Mutating a nanobody against a Lentzea glycosyl hydrolase domain

The surface this nanobody covered in the models was the end of a helix, the loop leading out of it and the strand that follows, with the target's chain ends nearby. The target was domain 2 of a family 20 glycosyl hydrolase from Lentzea. All structures here were computed, as was every verdict on whether a mutation helped or hurt binding; nothing was measured.

Target sequence: MAVRRHDKEPRRRTGQFLLCKGMDIRTIGNAGEAAKLLRRHVHEETGIVLGNSPDGVVMVTHEPAMRGLGEDGYALLVSPNAIMLRAATPAGLLHGVEQLRRLLSPGGRVPAVDLTHLTAPAVAPAWM

Starting nanobody: EVQLVESGGGLVQAGGSLRLSCVASGITISNSFLAWYRQPPGNERDWVATIYGDDTSYADSVKGRFTVSRDNAKNTLYLQMNSLEPEDTATYYCWDNWNKIWGQGTLVTVSS

Modelled complex:
């Protein structure tokens, strides 16, 4: 049985995520301050109030094991189905929330991206 | 100092075509994050299309009919609109996402 070649192709990021009324933030670890800031930014830019739920599609994860990102680093993945922000420290999460604010468009749209910010003051291409 | 100026709007029959232009100043369009929005009469502003890096995306209502593009030499964003329908009647706005700036808008009226 032949295996489809698509299963071996590199993954690509296409499309965008749309923030909608009724969506929630999911937090893991020491992510409360970052989630609070994200909720404020989304409300200020769109009028949408994000809630809190363990099933939320906007995920903010304090993940100390990601030490390779550095003290202020973060990984931000946006797909049409979810937003995933991960960092080894609460400071890194706050930096990722600010990057997400820069990407946020009127009406709640966020372009699909796969961003990694490794060290301060090194800034990944997203300020573009 | 950053400015966006739209042009190319007008009256067109259903099925017709128009190309809108958004001339940018104070920024270099080649590494920009730009979009087209439209506001139908008496309605809220709706997203139409986005260009971000090499990626483009479109609202479902315009896919296959509208194309967003840029000309870096002219520092200009375009919206090519084909197969226009009366529902496309709106003021069309250019948006710079990095600087959070709107253009003044250009009116497109599609008659049946």
């Amino acid at each position: 049985m032949a295996v489809r070649r698509h299963d071996k192709e590199p993954r690509r990021r296409t499309g965008q995520f749309l923030l909608c009324k009724g969506m929630d933030i999911r937090t893991i670890g020491n992510a409360g301050e970052a989630a609070k800031l994200l909720r404020r930014h989304v409300h200020e830019e769109t009028g949408i109030v994000l809630g809190n739920s363990p099933d939320g599609v906007v995920m903010v994860t304090h993940e100390p094991a990601m030490r390779g990102l550095g003290e202020d680093g973060y990984a931000l993945l946006v797909s049409p189905n979810a937003i995933m922000l991960r960092a080894a420290t609460p400071a890194g999460l706050l930096h990722g929330v600010e990057q997400l604010r820069r990407l946020l468009s009127p009406g709640g749209r966020v372009p699909a991206v796969d961003l990694t910010h490794l060290t301060a003051p090194a800034v990944a291409p997203a300020w573009m | 100092e950053v400015q966006l100026v739209e042009s190319g709007g007008g009256l067109v029959q259903a099925g017709g075509s128009l190309r809108l232009s958004c001339v940018a100043s104070g920024i270099t369009i080649s590494n920009s994050f730009l979009a087209w929005y439209r506001q139908p009469p008496g309605n809220e502003r709706d997203w139409v299309a986005t260009i971000y890096g090499d990626d483009t995306s479109y609202a479902d209502s315009v896919k296959g009919r509208f194309t967003v593009s840029r000309d870096n030499a002219k520092n200009t964003l375009y919206l090519q609109m084909n197969s226009l329908e009366p529902e496309d009647t709106a003021t069309y706005y250019c948006w710079d996402n990095w600087n959070k700036i709107w253009g003044q808008g250009t009116l497109v009226t599609v008659s049946s």

Numbering runs sequentially along each chain and follows no antibody scheme. Every mutation was in the nanobody, and each variant was built on and compared with the parent, meaning the best design up to that point.

The first variant combined N31T, Y52H and W95R. Asn31 in CDR1 had no steady contact, Tyr52 in CDR2 lay against the target's Pro111 and Val113, and Trp95 in CDR3 rested on its Pro106. The combination was predicted to weaken binding greatly. No reliable pose emerged. Putting polar side chains against nonpolar ones may have been the trouble, but no single mutation could be blamed.

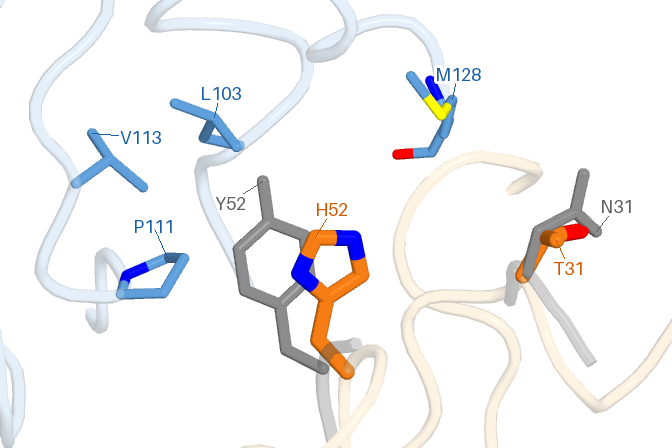
Y52H and N31T overlaid on the parent's pose near target Leu103, Pro111 and Val113, with old side chains gray, new ones orange and target residues blue. Only one of the repeated predictions is pictured each time, with dashes for its possible hydrogen bonds; the text goes by what most predictions agree on, which may be fewer bonds.

N97F replaced a CDR3 asparagine that hydrogen-bonded to the target's Ser105 and to the backbone of its Arg102, Leu103 and Leu104. Given this mutation, the nanobody was expected to bind far worse. The model could not place it with confidence. A phenyl ring is bulky and cannot make those hydrogen bonds, so it probably left the backbone at the helix end without a partner.

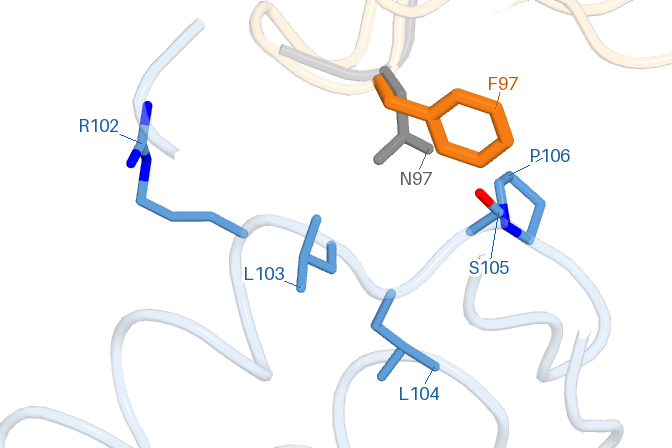
N97F overlaid on the parent's pose beside target residues Arg102 through Pro106.

Y52V swapped the ring lying on the target's Pro111 and Val113 for a small branched side chain. Predicted affinity fell. Val52 only grazed the target's Arg12, the pose shifted, and the nanobody's Lys100 lost its hydrogen bond to the backbone of target Arg102. Valine is hydrophobic but was presumably too short to reach across the patch.

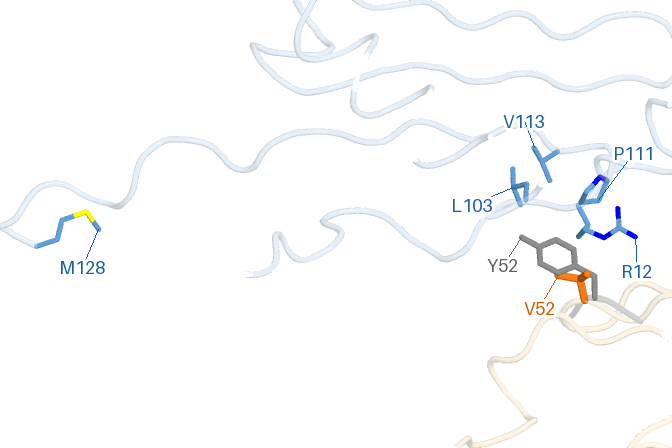
Y52V with target Arg12, Leu103, Pro111 and Val113.

F33Q, Y52H and N97D came together. Phe33 in CDR1 sat on the target's Leu103 and Pro111, next to the patch under Tyr52, while Asn97 bonded to the helix end. As a set, they appeared in the prediction to disfavor binding strongly. There was no dependable pose to inspect. Aspartate lacks asparagine's hydrogen-bond donor and would repel backbone carbonyls, though the two lost aromatic residues could have mattered as much.

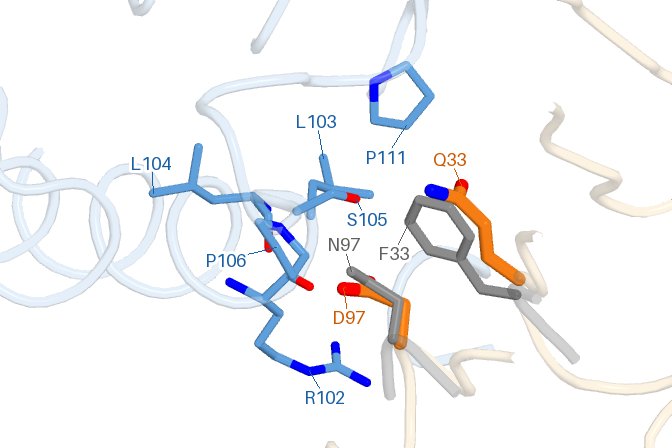
N97D and F33Q overlaid on the parent's pose near target Arg102 through Pro106 and Pro111.

W95F, W98F and K100E all fell in CDR3. Trp95 touched the target's Pro106, Trp98 leaned on its Arg102 and Leu103, and Lys100 hydrogen-bonded to the backbone of its Arg102 and Leu104. These mutations likely made a much looser binder than the parent. The complex could not be modelled confidently. Charge reversal was a plausible cause, but this variant could not separate it from the smaller rings.

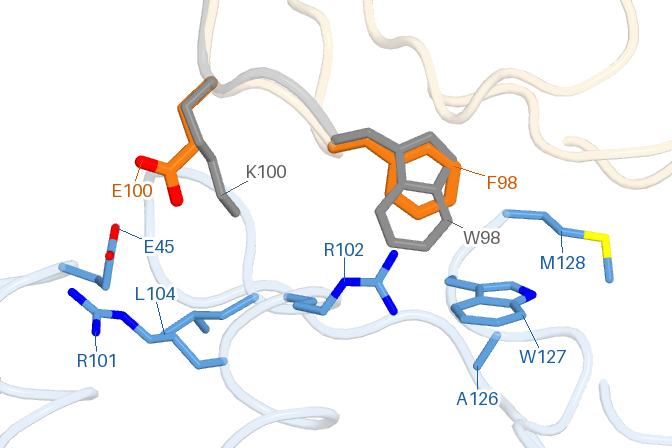
W98F and K100E overlaid on the parent's pose near target Glu45, Arg102, Leu104 and Trp127.

Another variant carried T28N, Y52F and D55S. Thr28 in CDR1 had no steady partner, Tyr52 covered the target's Pro111 and Val113, and Asp55 in CDR2 just brushed its Arg13. The trio improved predicted binding and was carried forward as the new parent. Phe52 kept the tyrosine's contacts and added target Leu103, while Asn28 and Ser55 made no lasting contact. Dropping the hydroxyl may have let the ring settle into the nonpolar patch, although Y52F was never tested alone.

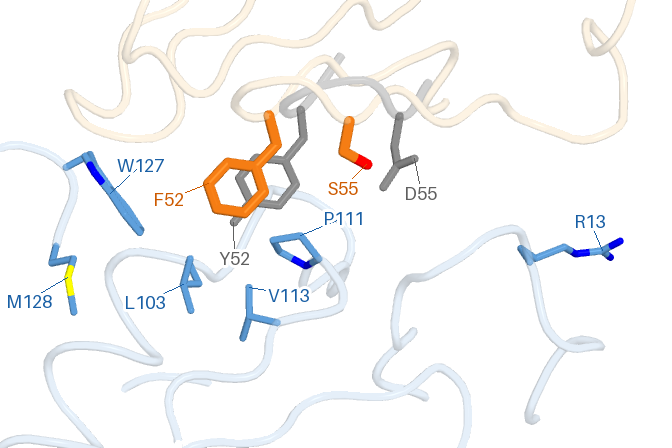
Y52F and D55S with target Arg13, Leu103, Pro111 and Val113.

K100D changed a lysine that, in this parent, hydrogen-bonded to the backbone of target Arg101 and Leu104. With it, the nanobody was predicted to bind much worse. No trustworthy pose was found. Carbonyls exposed at the end of a helix generally welcome a positive donor, and a short, negative side chain was probably a poor match.

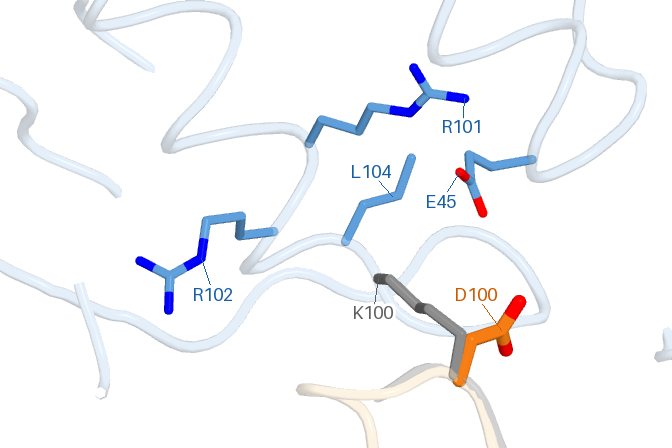
K100D overlaid on the parent's pose near target Glu45, Arg101, Arg102 and Leu104.

N31T, F52A and W95L were tried as a group. Asn31 now skimmed the target's Trp127, Phe52 covered its Leu103, Pro111 and Val113, and Trp95 met its Pro106. Computed affinity dropped sharply. The binding position became uncertain. Removing rings from both prolines may have cost too much buried surface, though the individual shares were unknown.

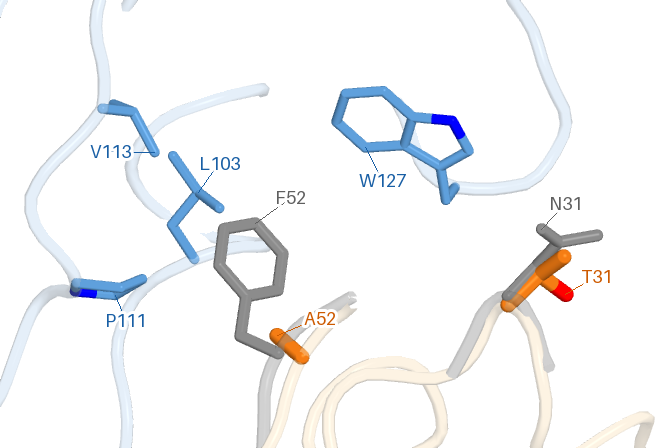
F52A and N31T overlaid on the parent's pose near target Leu103, Pro111, Val113 and Trp127.

W98E replaced the indole nestled against the target's Arg102, Leu103 and Trp127. Taken on its own, it appeared to disfavor binding heavily in the model. Glu98 held no steady contact, even with an arginine available. That suggested the site valued a flat face to pack against more than an opposite charge.

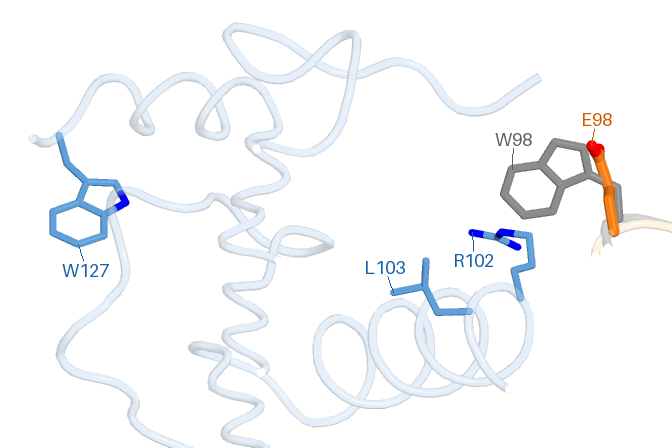
W98E with target Arg102, Leu103 and Trp127.

F33R, F52M and W98Y altered the aromatic residues surrounding the target's Leu103, of which Phe33 and Phe52 also touched its Pro111 and Trp98 its Arg102 and Trp127. The result was likely a far looser binder. Its placement was unreliable. An arginine on a nonpolar patch was an obvious suspect, but the methionine and tyrosine could not be cleared.

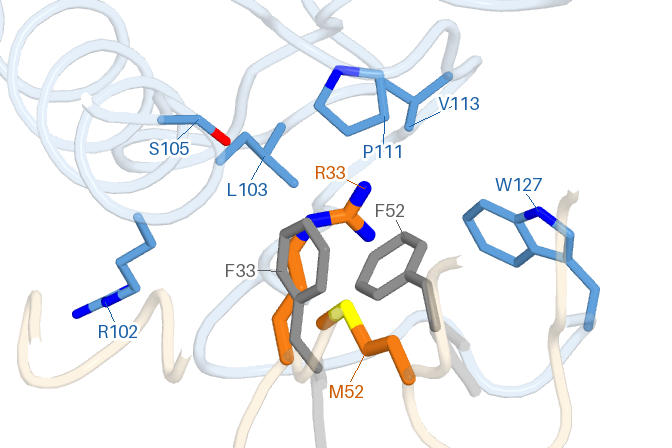
F33R and F52M with target Arg102, Leu103, Pro111 and Val113.

F52T, N97Q and W98Y changed the ring over the target's Pro111, the amide bonded to its Ser105 and the backbone of Arg102 and Leu104, and the indole beside its Trp127. Together they were predicted to weaken binding severely. The model did not settle on a pose. Glutamine keeps the amide but may have been too long, and threonine may have shared valine's short reach.

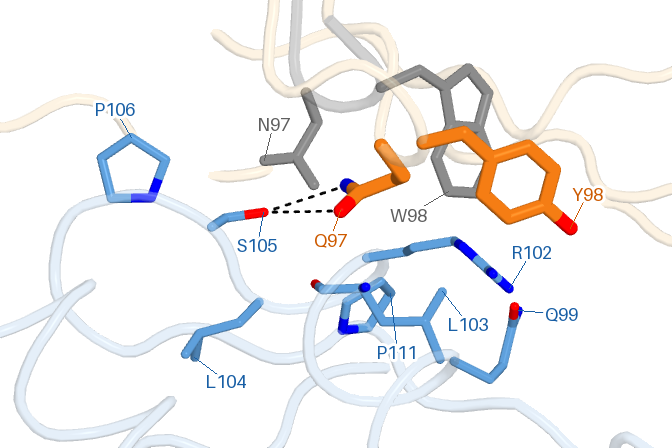
N97Q and W98Y with target Arg102 through Pro106 and Pro111.

S57I enlarged a CDR2 serine that made only glancing contact with the target's Gln16. A nanobody given this mutation was expected to bind worse. Ile57 did pack against target Gly15, so a new contact was no guarantee of a gain. The contacts did not explain the decline.

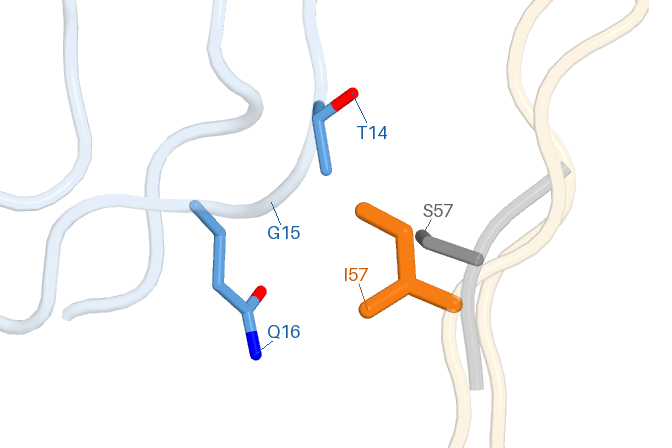
S57I with target Thr14, Gly15 and Gln16.

K100Q put a neutral amide in place of the lysine bonded to the backbone of target Arg101 and Leu104. It cut predicted affinity steeply. No convincing pose remained. Since glutamine can also donate hydrogen bonds, lysine's charge or extra length was probably what counted.

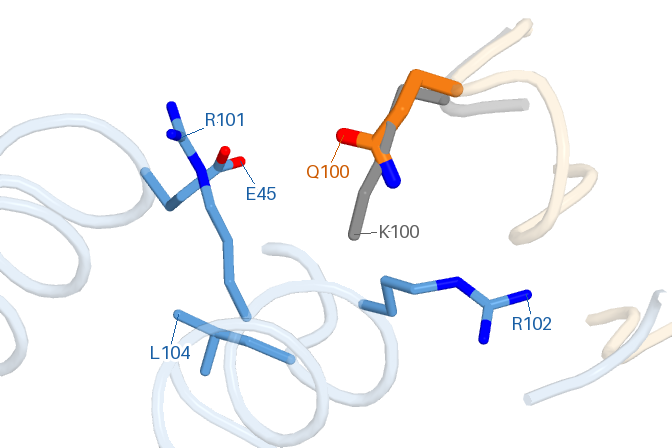
K100Q overlaid on the parent's pose near target Glu45, Arg101, Arg102 and Leu104.

W98A stripped the ring from its place against the target's Arg102, Leu103 and Trp127. By itself, it appeared strongly unfavorable for modelled binding. The nanobody could no longer be positioned reliably, presumably because a methyl group left most of that space empty.

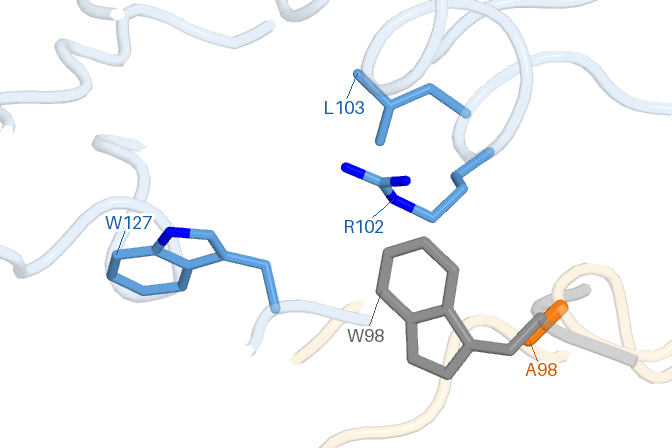
W98A with target Arg102, Leu103 and Trp127.

W98T put a small, branched, polar residue where the same indole had met those target side chains. This likely made the nanobody a much looser binder than the parent. Thr98 made only faint contact with the target's Ala126 and Trp127 and none with Arg102, again pointing to a need for a broad ring.

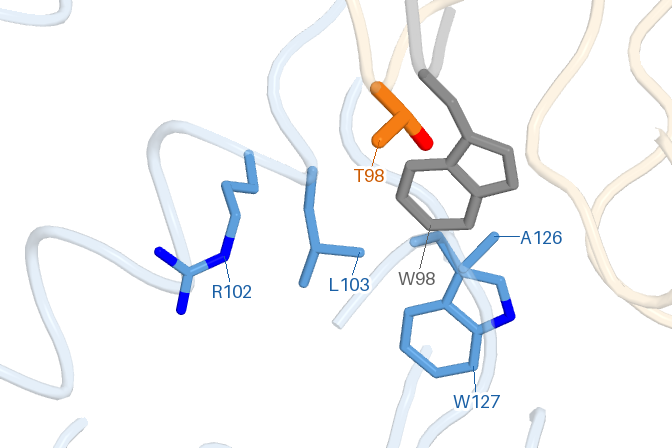
W98T with target Arg102, Leu103, Ala126 and Trp127.

F33A removed the CDR1 ring resting on the target's Leu103 and Pro111. The mutation weakened predicted binding by a wide margin. The pose became doubtful, suggesting that the neighboring Phe52 could not hold this patch alone.

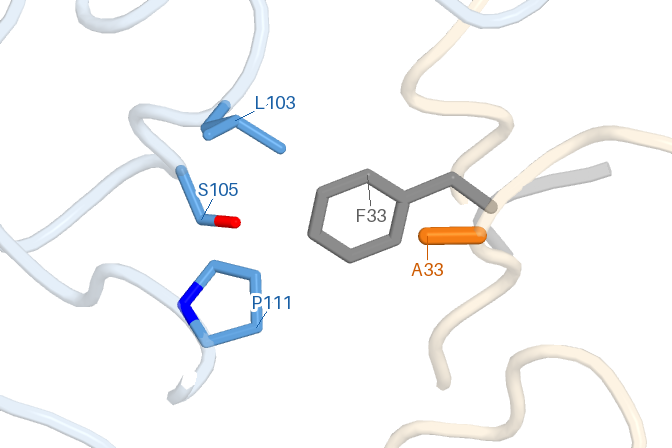
F33A overlaid on the parent's pose near target Leu103, Ser105 and Pro111.

F33Y, Y58K and K100L changed that same ring, a CDR2 tyrosine with no steady contact, and the lysine bonded to the target's backbone. With these mutations, the nanobody was expected to bind far worse. No credible complex was obtained. Losing the lysine might have been enough, given the other results at position 100, so little was learned about Tyr33 or Lys58.

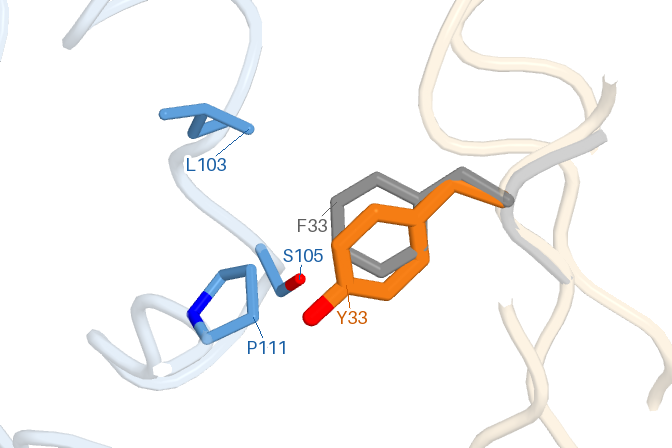
F33Y overlaid on the parent's pose near target Leu103, Ser105 and Pro111.

S57G deleted the side chain that lightly touched the target's Gln16. It lowered computed affinity. Gly57 had no stable contact and the pose moved. With both a larger and a smaller residue faring worse, serine may have helped shape CDR2, though the contacts did not establish that.

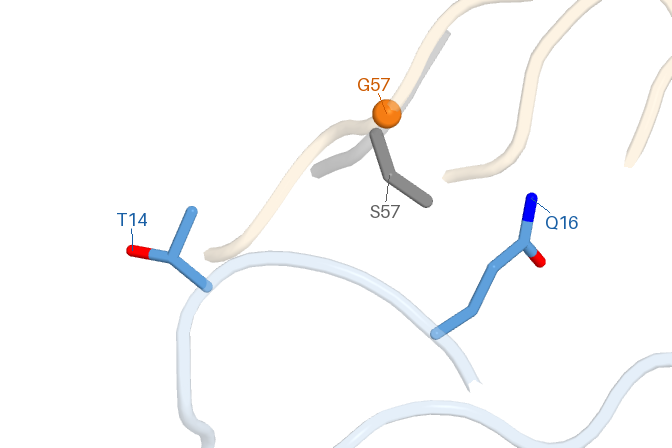
S57G with target Thr14 and Gln16.

W98F, now unaccompanied, shrank the ring lying against the target's Arg102, Leu103 and Trp127. Taken on its own, it appeared to favor binding in the prediction, and it was kept. Phe98 retained Arg102 and Trp127 but gave up Leu103, and the nanobody's Lys100 gained packing and a salt bridge with target Glu45. In the framework, Tyr37 lost its hydrogen bond to the backbone of target Pro106, and Trp47 lost touch with target Gln16. The smaller ring perhaps let CDR3 reseat while preserving an aromatic face. In hindsight, W95F or K100E more likely caused the earlier loss, although that variant had a different parent.

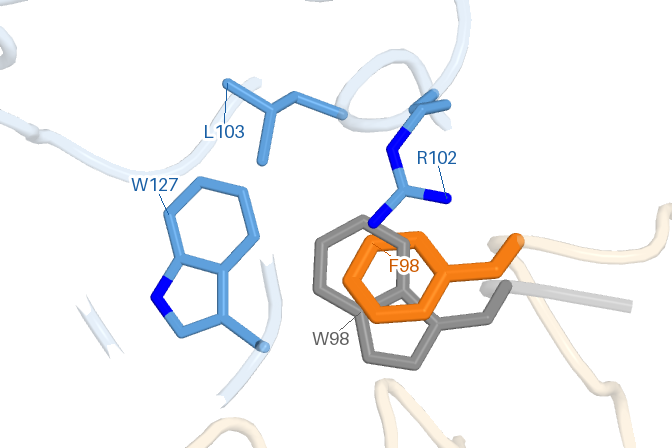
W98F with target Arg102, Leu103 and Trp127.

That variant was the overall best. It carried T28N, Y52F, D55S and W98F, had a confidently modelled interface, and was predicted to bind far better than the starting nanobody.

Final nanobody: EVQLVESGGGLVQAGGSLRLSCVASGINISNSFLAWYRQPPGNERDWVATIFGDSTSYADSVKGRFTVSRDNAKNTLYLQMNSLEPEDTATYYCWDNFNKIWGQGTLVTVSS

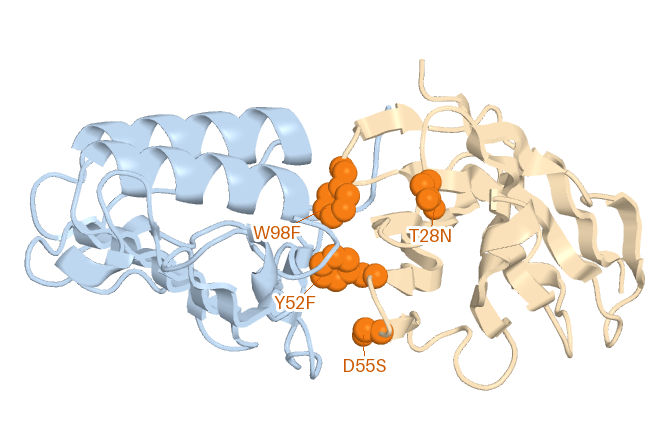
The whole final complex, with the target pale blue, the nanobody pale orange and the side chains that differ from the start shown as orange spheres.

For this target, the predictions favored aromatic rings around a precisely placed polar pair. Phe33 and Phe52 covered the target's Leu103 and Pro111, while Phe98 lay against its Arg102 and, like Phe52 in the final model, its Trp127. Asn97 supplied a short amide for the target's Ser105 and the backbone at the helix end, and Lys100 supplied a long, positive side chain for that backbone and target Glu45. Trp95 on target Pro106 looked worth keeping, though it was only ever mutated in combination.

The framework also took part in the final model. The nanobody's Tyr37, Arg45 and Trp102 packed on the target's N-terminus, its Glu44 and Asp46 formed salt bridges with target Arg4, and its Asp60 paired with target Arg13, but none of these was tested. The predictions argued against small or charged residues at 33, 52 and 98, a bulky ring at 97, loss of the lysine at 100, and either isoleucine or glycine in place of Ser57.